A cysteine, one of a closely spaced pair, sits amid the acidic side chains of this site on an ArsR/SmtB family transcription factor from an unclassified Rufibacter. The binder was a nanobody, numbered here sequentially along its chain. All structures and effects below are computed, with each outcome decided by a model's score for the predicted interface and none by an assay.

The target: MDGSFARVANGLEMAGNAVRLKILFLLSEEQGLCVCDLSDILGVSVSAVSQHLRKMKDRSLIQSMKEGQTIYYSLSPEYGEVLRPFFQIVTESELAETV

The starting nanobody: QVQLQESGGGLVQAGGSLRLSCAASGSDISDKRVGWYRQAPGKQREFVAISGRRIIVYAGSVKGRFTISRDNAKNTVYLQMNSLEPEDTAVYYCNVRIDGERYWGQGTQVTVSA

A model of the two together, with the target as the first chain:
């Protein structure tokens, strides 16, 4: 069974949501971001960001690391390559737009 | 001990410009995530701009009018604010993230008169 097809399909499924795609893009550009960073940048509630992070972590797209009392997230290496072409066609100036 | 000092605030007429400075001591911030936030009386603190390692992001309300920049030799981050509006009136804070901790300055008042 070809695991690479399943991995790519999983990545595309999770990235097929605008908020999650913005989160994945930010994690591809920074070494680690917490929920509050993402909430601040995206203008999305902490609760909504947390739910998205949970889904992507359960699907292994992102990893977490605790530093002090704060949990930081980063993009899993294998998904960085899968999503790179899509990150190159988005406009980062739209990250904080609400309309 | 990491300390941040904002400066450059003041009173300005609508349409005017100000440049805020965030000078850091106690740690080099040249490769750190630095953000600008603001808080108007009776309102929640809101995001203005962030300079990360590879990206710069602006809040939609300030995009095109505000520019964040750095002078690493002075360990300082700037916020150039152009085309100011009365709605930009607030106390502006900078912060930096170092080793998983956020450090905040004391803030600088910006007042924009109609």
């Amino acid at each position: 069974m070809d695991g690479s097809f399943a991995r790519v399909a999983n990545g595309l499924e999770m990235a097929g949501n605008a908020v999650r795609l913005k989160i994945l893009f930010l994690l591809s550009e920074e070494q680690g971001l917490c929920v509050c960073d993402l909430s601040d940048i995206l203008g999305v509630s902490v609760s909504a960001v947390s739910q998205h992070l949970r889904k992507m972590k359960d699907r292994s797209l992102i990893q977490s690391m605790k530093e002090g009392q704060t949990i930081y997230y980063s993009l899993s290496p294998e998904y960085g390559e899968v999503l790179r072409p899509f990150f190159q066609i988005v406009t980062e100036s739209e990250l904080a737009e609400t309309v | 001990q990491v300390q941040l000092q904002e400066s450059g605030g003041g009173l300005v007429q609508a349409g005017g410009s100000l440049r805020l400075s965030c000078a850091a001591s106690g740690s080099d911030i040249s490769d750190k995530r630095v953000g600008w936030y603001r808080q108007a009386p009776g309102k929640q603190r809101e995001f203005v701009a962030i300079s990360g390692r590879r990206i710069i992001v602006y809040a939609g309300s300030v995009k095109g009018r505000f520019t964040i920049s750095r002078d690493n030799a002075k360990n300082t981050v700037y916020l150039q604010m152009n085309s100011l509006e009365p709605e930009d009136t607030a106390v502006y804070y900078c912060n930096v993230r170092i080793d998983g901790e956020r450090y905040w300055g004391q803030g600088t008042q910006v007042t924009v008169s109609a």

In the starting model, the nanobody's Arg33 in CDR1 and Arg102 in CDR3 formed salt bridges with the target's Asp37, while Arg97 of CDR3 lay against the target's Tyr72. CDR2 met the target's Glu29, Glu30 and Ile41, and the framework's Phe47 rested on the target's Asp40.

The first mutant had threonine in place of Arg54, in CDR2, and computed binding went down. The arginine had lain along the target's Glu29 and paired with its charge. With threonine, the model could not place the nanobody confidently. Such a short, branched side chain may be a poor fit here, though the result did not separate shape from charge.

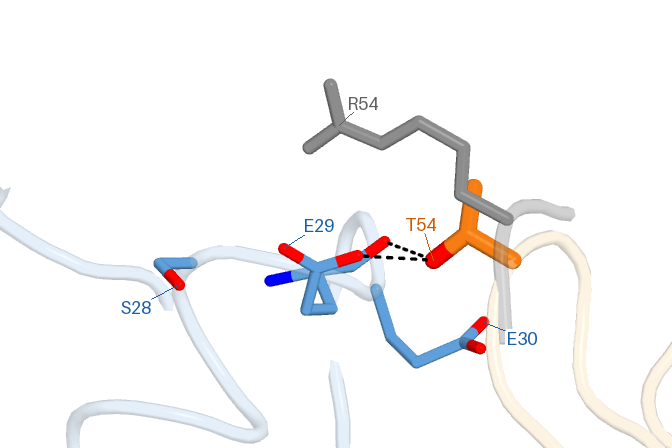
Threonine in place of Arg54 near the target's Ser28, Glu29 and Glu30, with the old side chain gray, the new one orange and target residues blue. Throughout, dashed lines are the polar contacts of just the one model drawn; a bond that most other predictions lack is treated as absent in the text.

Asparagine in place of Arg33 was computed to be unfavorable. Besides its salt bridge to the target's Asp37, this arginine had donated a hydrogen bond to the backbone of the target's Gly32. The mutant had no reliable pose, probably because asparagine has neither the reach nor the charge to do both jobs.

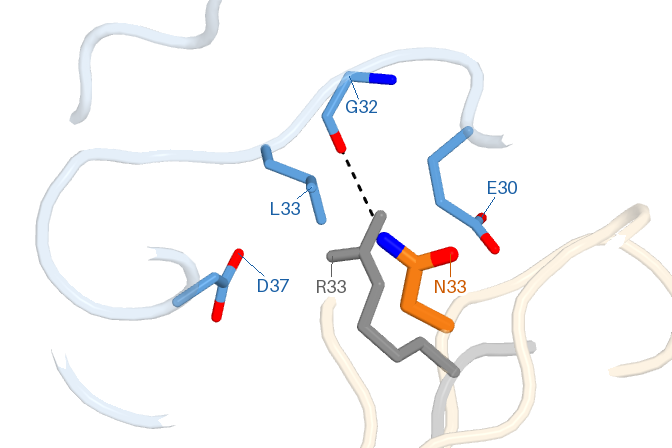
Asparagine in place of Arg33, with the target's Glu30, Gly32, Leu33 and Asp37.

Valine in place of Ile50, in CDR2, left computed binding about level. Isoleucine had only grazed the target's Ile41, and valine settled against it. Either hydrophobic side chain seemed acceptable, and the starting design was kept.

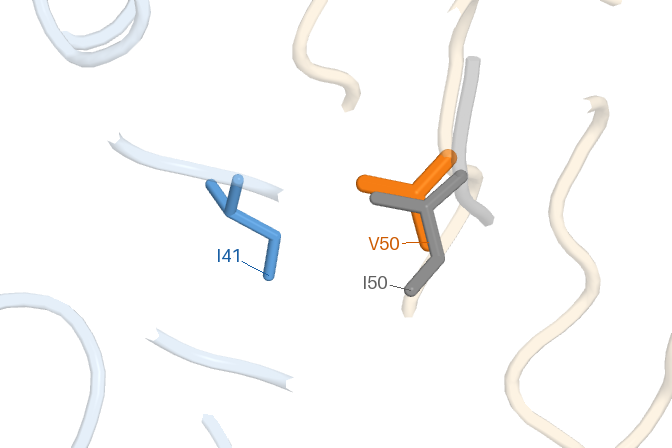
Valine in place of Ile50, with the target's Ile41.

With alanine in place of Ile55, also in CDR2, the predicted effect was negative. The isoleucine had packed against the target's Glu29, and without it the pose became uncertain. Glutamate has a nonpolar stem beneath its charge, which a lone methyl group may be too small to cover.

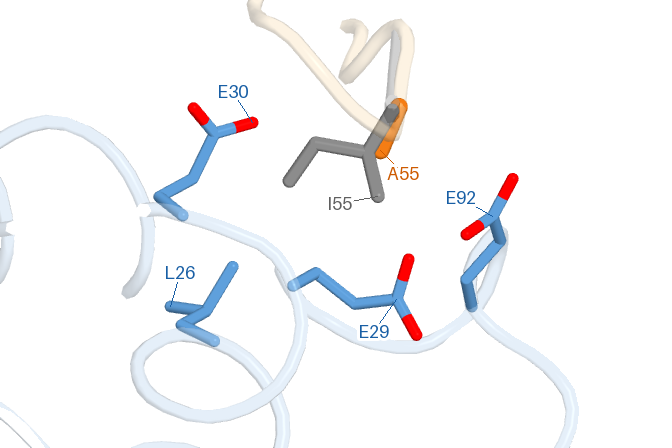
Alanine in place of Ile55, laid onto the earlier design's pose, with the target's Leu26, Glu29, Glu30 and Glu92.

The mutant with isoleucine in place of Arg97 was inferior by the score. Arginine had leaned on the ring of the target's Tyr72, whereas isoleucine yielded no dependable model of the complex. Hydrophobicity alone apparently could not replace a long, positive side chain on this acidic surface.

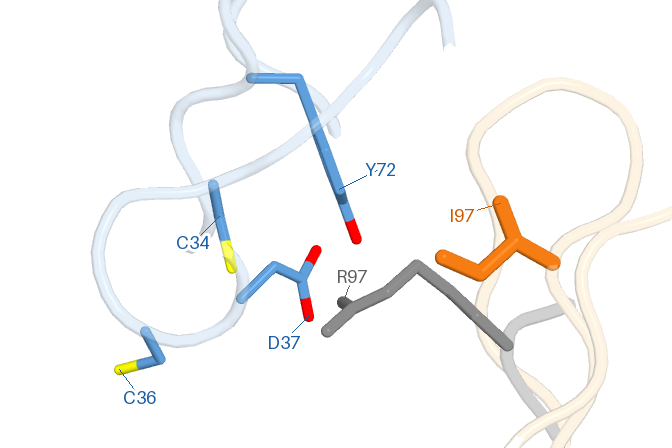
Isoleucine in place of Arg97, with the target's Cys34, Cys36, Asp37 and Tyr72.

Alanine in place of Val57, in CDR2, sent computed binding up. Both residues packed on the target's Ile41, but with alanine the nanobody shifted. Its Arg33 gained a salt bridge to the target's Glu30, and its Arg54 and Ile55 gained backbone hydrogen bonds to the same glutamate. The smaller side chain may have let CDR2 seat more snugly. This became the best design so far.

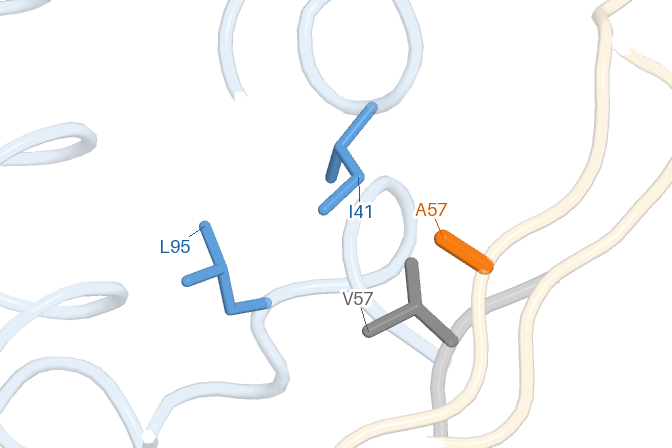
Alanine in place of Val57, with the target's Ile41 and Leu95.

Arginine in place of Ile56, next door in CDR2, was computed to be favorable. Isoleucine had merely brushed the target's Val99, while the new residue formed a backbone-to-backbone hydrogen bond with the target's Glu97. That bond does not use the side chain, so arginine may have helped indirectly, through the loop's shape or the nearby negative charge. It was carried forward along with Ala57.

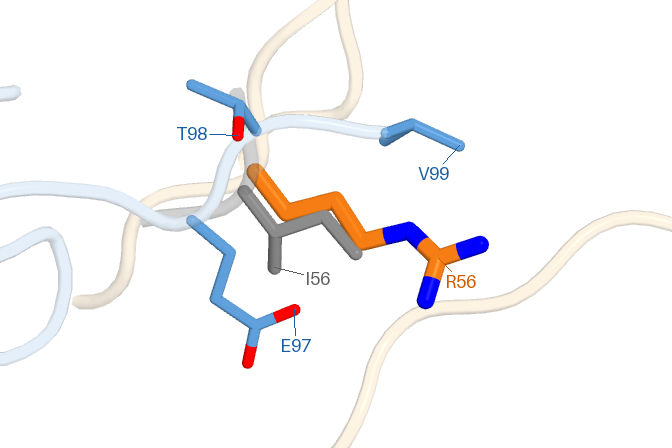
Arginine in place of Ile56, with the target's Glu97, Thr98 and Val99.

Computed binding fell sharply with methionine in place of Ile55. Methionine still lay against the target's Glu29 and Glu30, but the backbone hydrogen bond to Glu30 was gone. Taken with the alanine mutant, this suggested that isoleucine's firm, branched bulk helps hold the backbone in position.

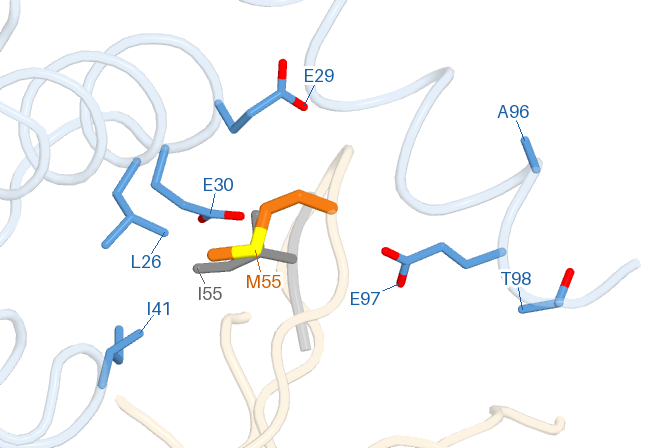
Methionine in place of Ile55, with target residues including Leu26, Glu29, Glu30 and Ala96.

Tyrosine in place of Arg97 had a strongly negative predicted effect. In the best design so far, this arginine formed a salt bridge with the target's Asp37. Tyrosine packed on the target's Tyr72 instead, and the pose moved. The nanobody's Arg54 and Ile55 lost their backbone bonds to the target's Glu30. A new bond from Arg33 to the target's Gln31 backbone, and relief of a like-charge approach between the nanobody's Asp99 and the target's Glu67, evidently did not compensate.

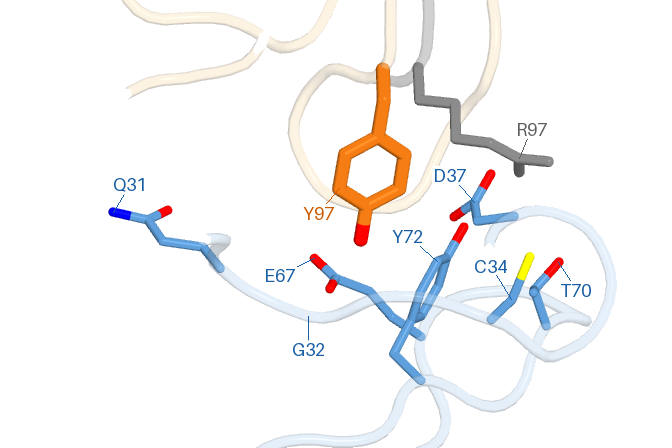
Tyrosine in place of Arg97, with target residues including Cys34, Asp37, Glu67 and Tyr72.

Glutamate in place of Ile50 was far inferior by the score. Isoleucine had by now come to rest on the target's Ile41, and glutamate left the docking unresolved. A negative charge is likely costly against that hydrophobic side chain, especially with the target's Asp37 and Asp40 close by.

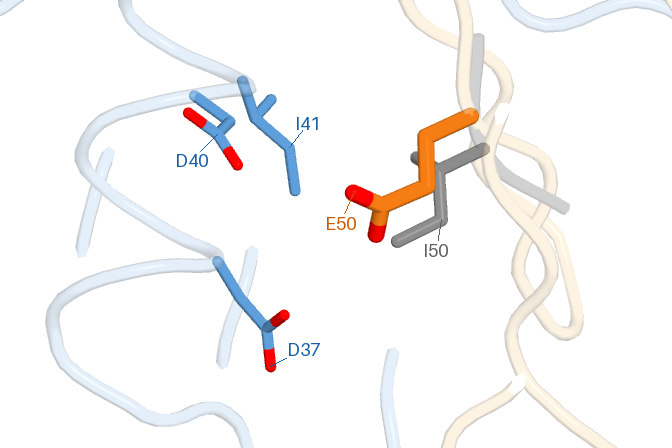
Glutamate in place of Ile50, with the target's Asp37, Asp40 and Ile41.

Tryptophan in place of Arg97 was computed to be highly unfavorable. The salt bridge to the target's Asp37 was no longer possible, and no convincing pose emerged. Like isoleucine and tyrosine, tryptophan is uncharged, so charge looked more valuable here than bulk.

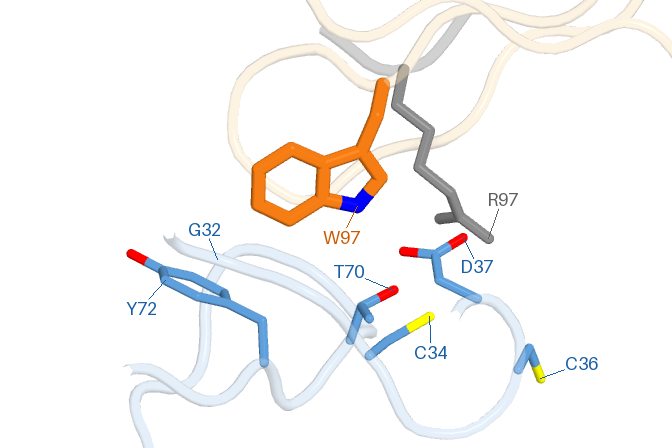
Tryptophan in place of Arg97, with target residues including Cys34, Cys36, Asp37 and Tyr72.

When the mutation was threonine in place of Arg33, computed binding dropped. The arginine had been bridging the target's Glu30 and Asp37, bonding to the Gly32 backbone and packing on Leu33. Threonine kept only a faint touch on Glu30. As with asparagine, a short neutral side chain seemed unable to span the site.

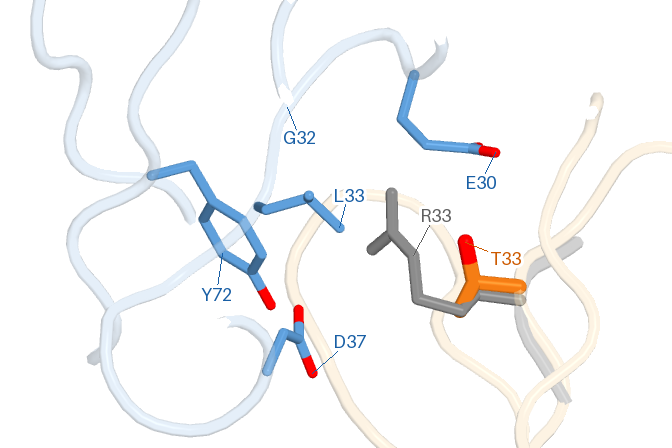
Threonine in place of Arg33, with the target's Glu30, Gly32, Leu33, Asp37 and Tyr72.

Serine in place of Ile98, in CDR3, proved superior by the score. Neither residue made steady contact with the target, but the nanobody's neighboring Arg97 now packed against the target's Cys34 and Asp37. The serine may have let the loop present that arginine better. It joined Arg56 and Ala57 in the best design so far.

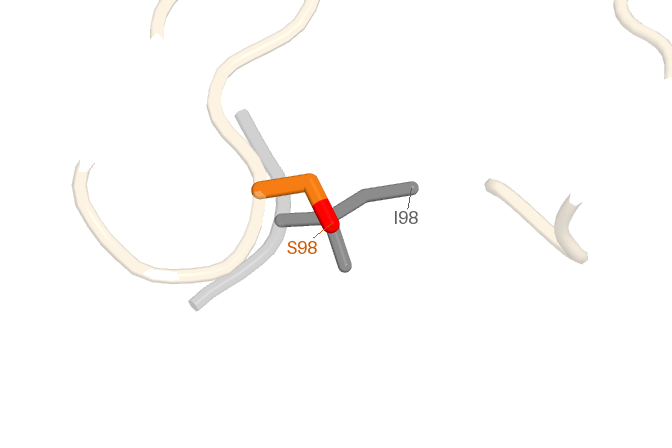
Serine in place of Ile98, with no target residue close enough to be drawn.

On this new background, tyrosine in place of Arg97 drove computed binding far down. It again traded the salt bridge with the target's Asp37 for packing on Tyr72, and it also gave up the contact with Cys34. As the pose shifted, the nanobody's Arg53 came off the target's Gln31, and its Ala57 came off Ile41. Separating the nanobody's Asp99 from the target's Glu67 was once more not enough.

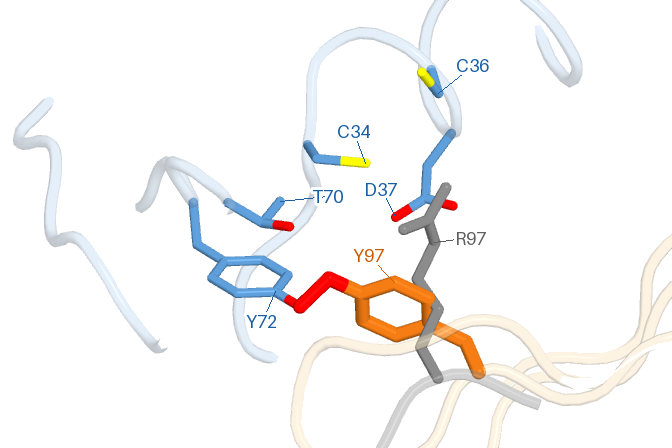
Tyrosine in place of Arg97, with the target's Cys34, Cys36, Asp37, Thr70 and Tyr72.

Glutamine in place of Arg54 had an essentially neutral predicted effect. It kept the backbone hydrogen bond to the target's Glu30, but lost the packing and salt bridge with Glu29 and a backbone bond to Val99. Elsewhere, the nanobody's Arg33 gained a bond to the target's Gln31 backbone, while its Arg53 and Arg97 lost some packing. The salt bridge thus appeared dispensable here. Threonine's earlier loss may have reflected its shape or the different background. Arg54 was retained.

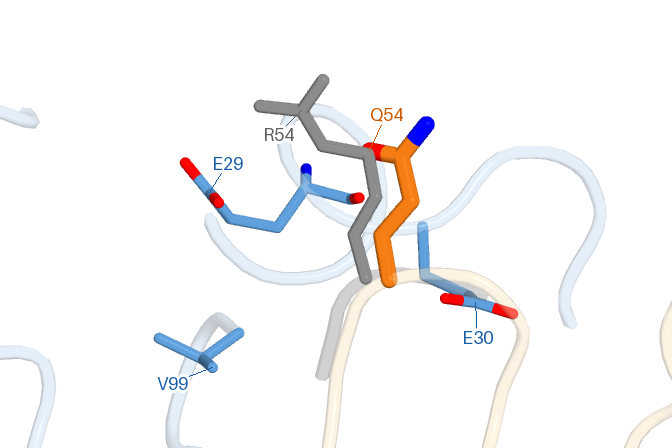
Glutamine in place of Arg54, with the target's Glu29, Glu30 and Val99.

Serine in place of Gly52, in CDR2, was computed to be strongly unfavorable. Glycine had scarcely met the target's Glu30, and serine made a hydrogen bond to it. However, the pose shifted, and the nanobody's Arg53 and Arg54 lost their backbone bonds to that glutamate, with Arg53 also leaving the target's Gln31. Its Ile55 found the target's Leu26, and its Arg97 found Tyr72. Even a small side chain may crowd this spot or bend the loop.

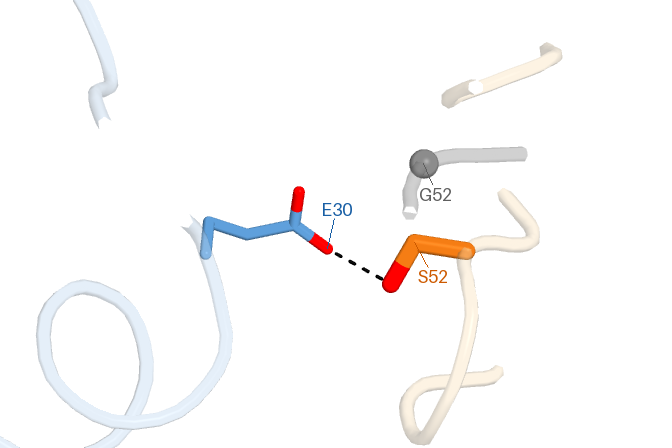
Serine in place of Gly52, with the target's Glu30.

The best design overall carried arginine in place of Ile56, alanine in place of Val57 and serine in place of Ile98. It was far superior to the start by the score, although its predicted interface was only moderately confident.

The final nanobody: QVQLQESGGGLVQAGGSLRLSCAASGSDISDKRVGWYRQAPGKQREFVAISGRRIRAYAGSVKGRFTISRDNAKNTVYLQMNSLEPEDTAVYYCNVRSDGERYWGQGTQVTVSA

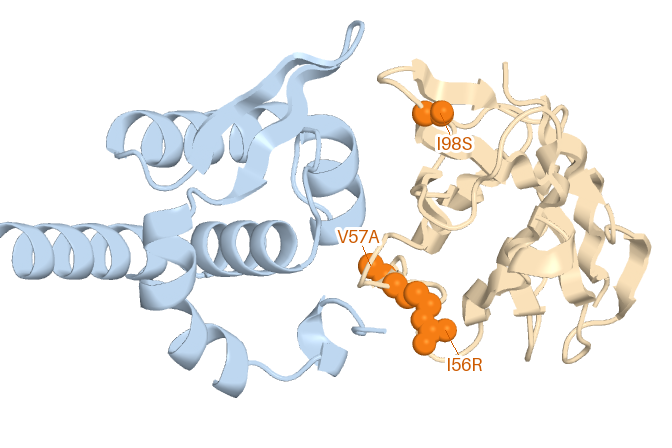
The whole final complex, with the target pale blue, the nanobody pale orange and the side chains that differ from the start as orange spheres.

For this target, the predictions favor a binder with long, positive side chains at positions 33 and 97. Both arginines pair with the target's Asp37, and Arg33 also reaches the target's Glu30. They favor a CDR2 whose backbone can hydrogen bond to that glutamate, with glycine at 52, isoleucine at 55 and either arginine or glutamine at 54. Against the target's Ile41, they prefer modest hydrophobic residues: isoleucine or valine at binder position 50 and alanine at 57. Arginine at binder position 56 and serine at 98 appear to help indirectly. The framework's Tyr37 and Phe47 meet the target's Asp40 in the final model, but neither was varied.

The predictions argue against short neutral residues at binder position 33, aliphatic or aromatic replacements at 97, a negative charge at 50, threonine at 54, and alanine or methionine at 55. They also disfavor a new side-chain contact, such as serine's at 52, when it costs CDR2 its backbone hold on the target's Glu30.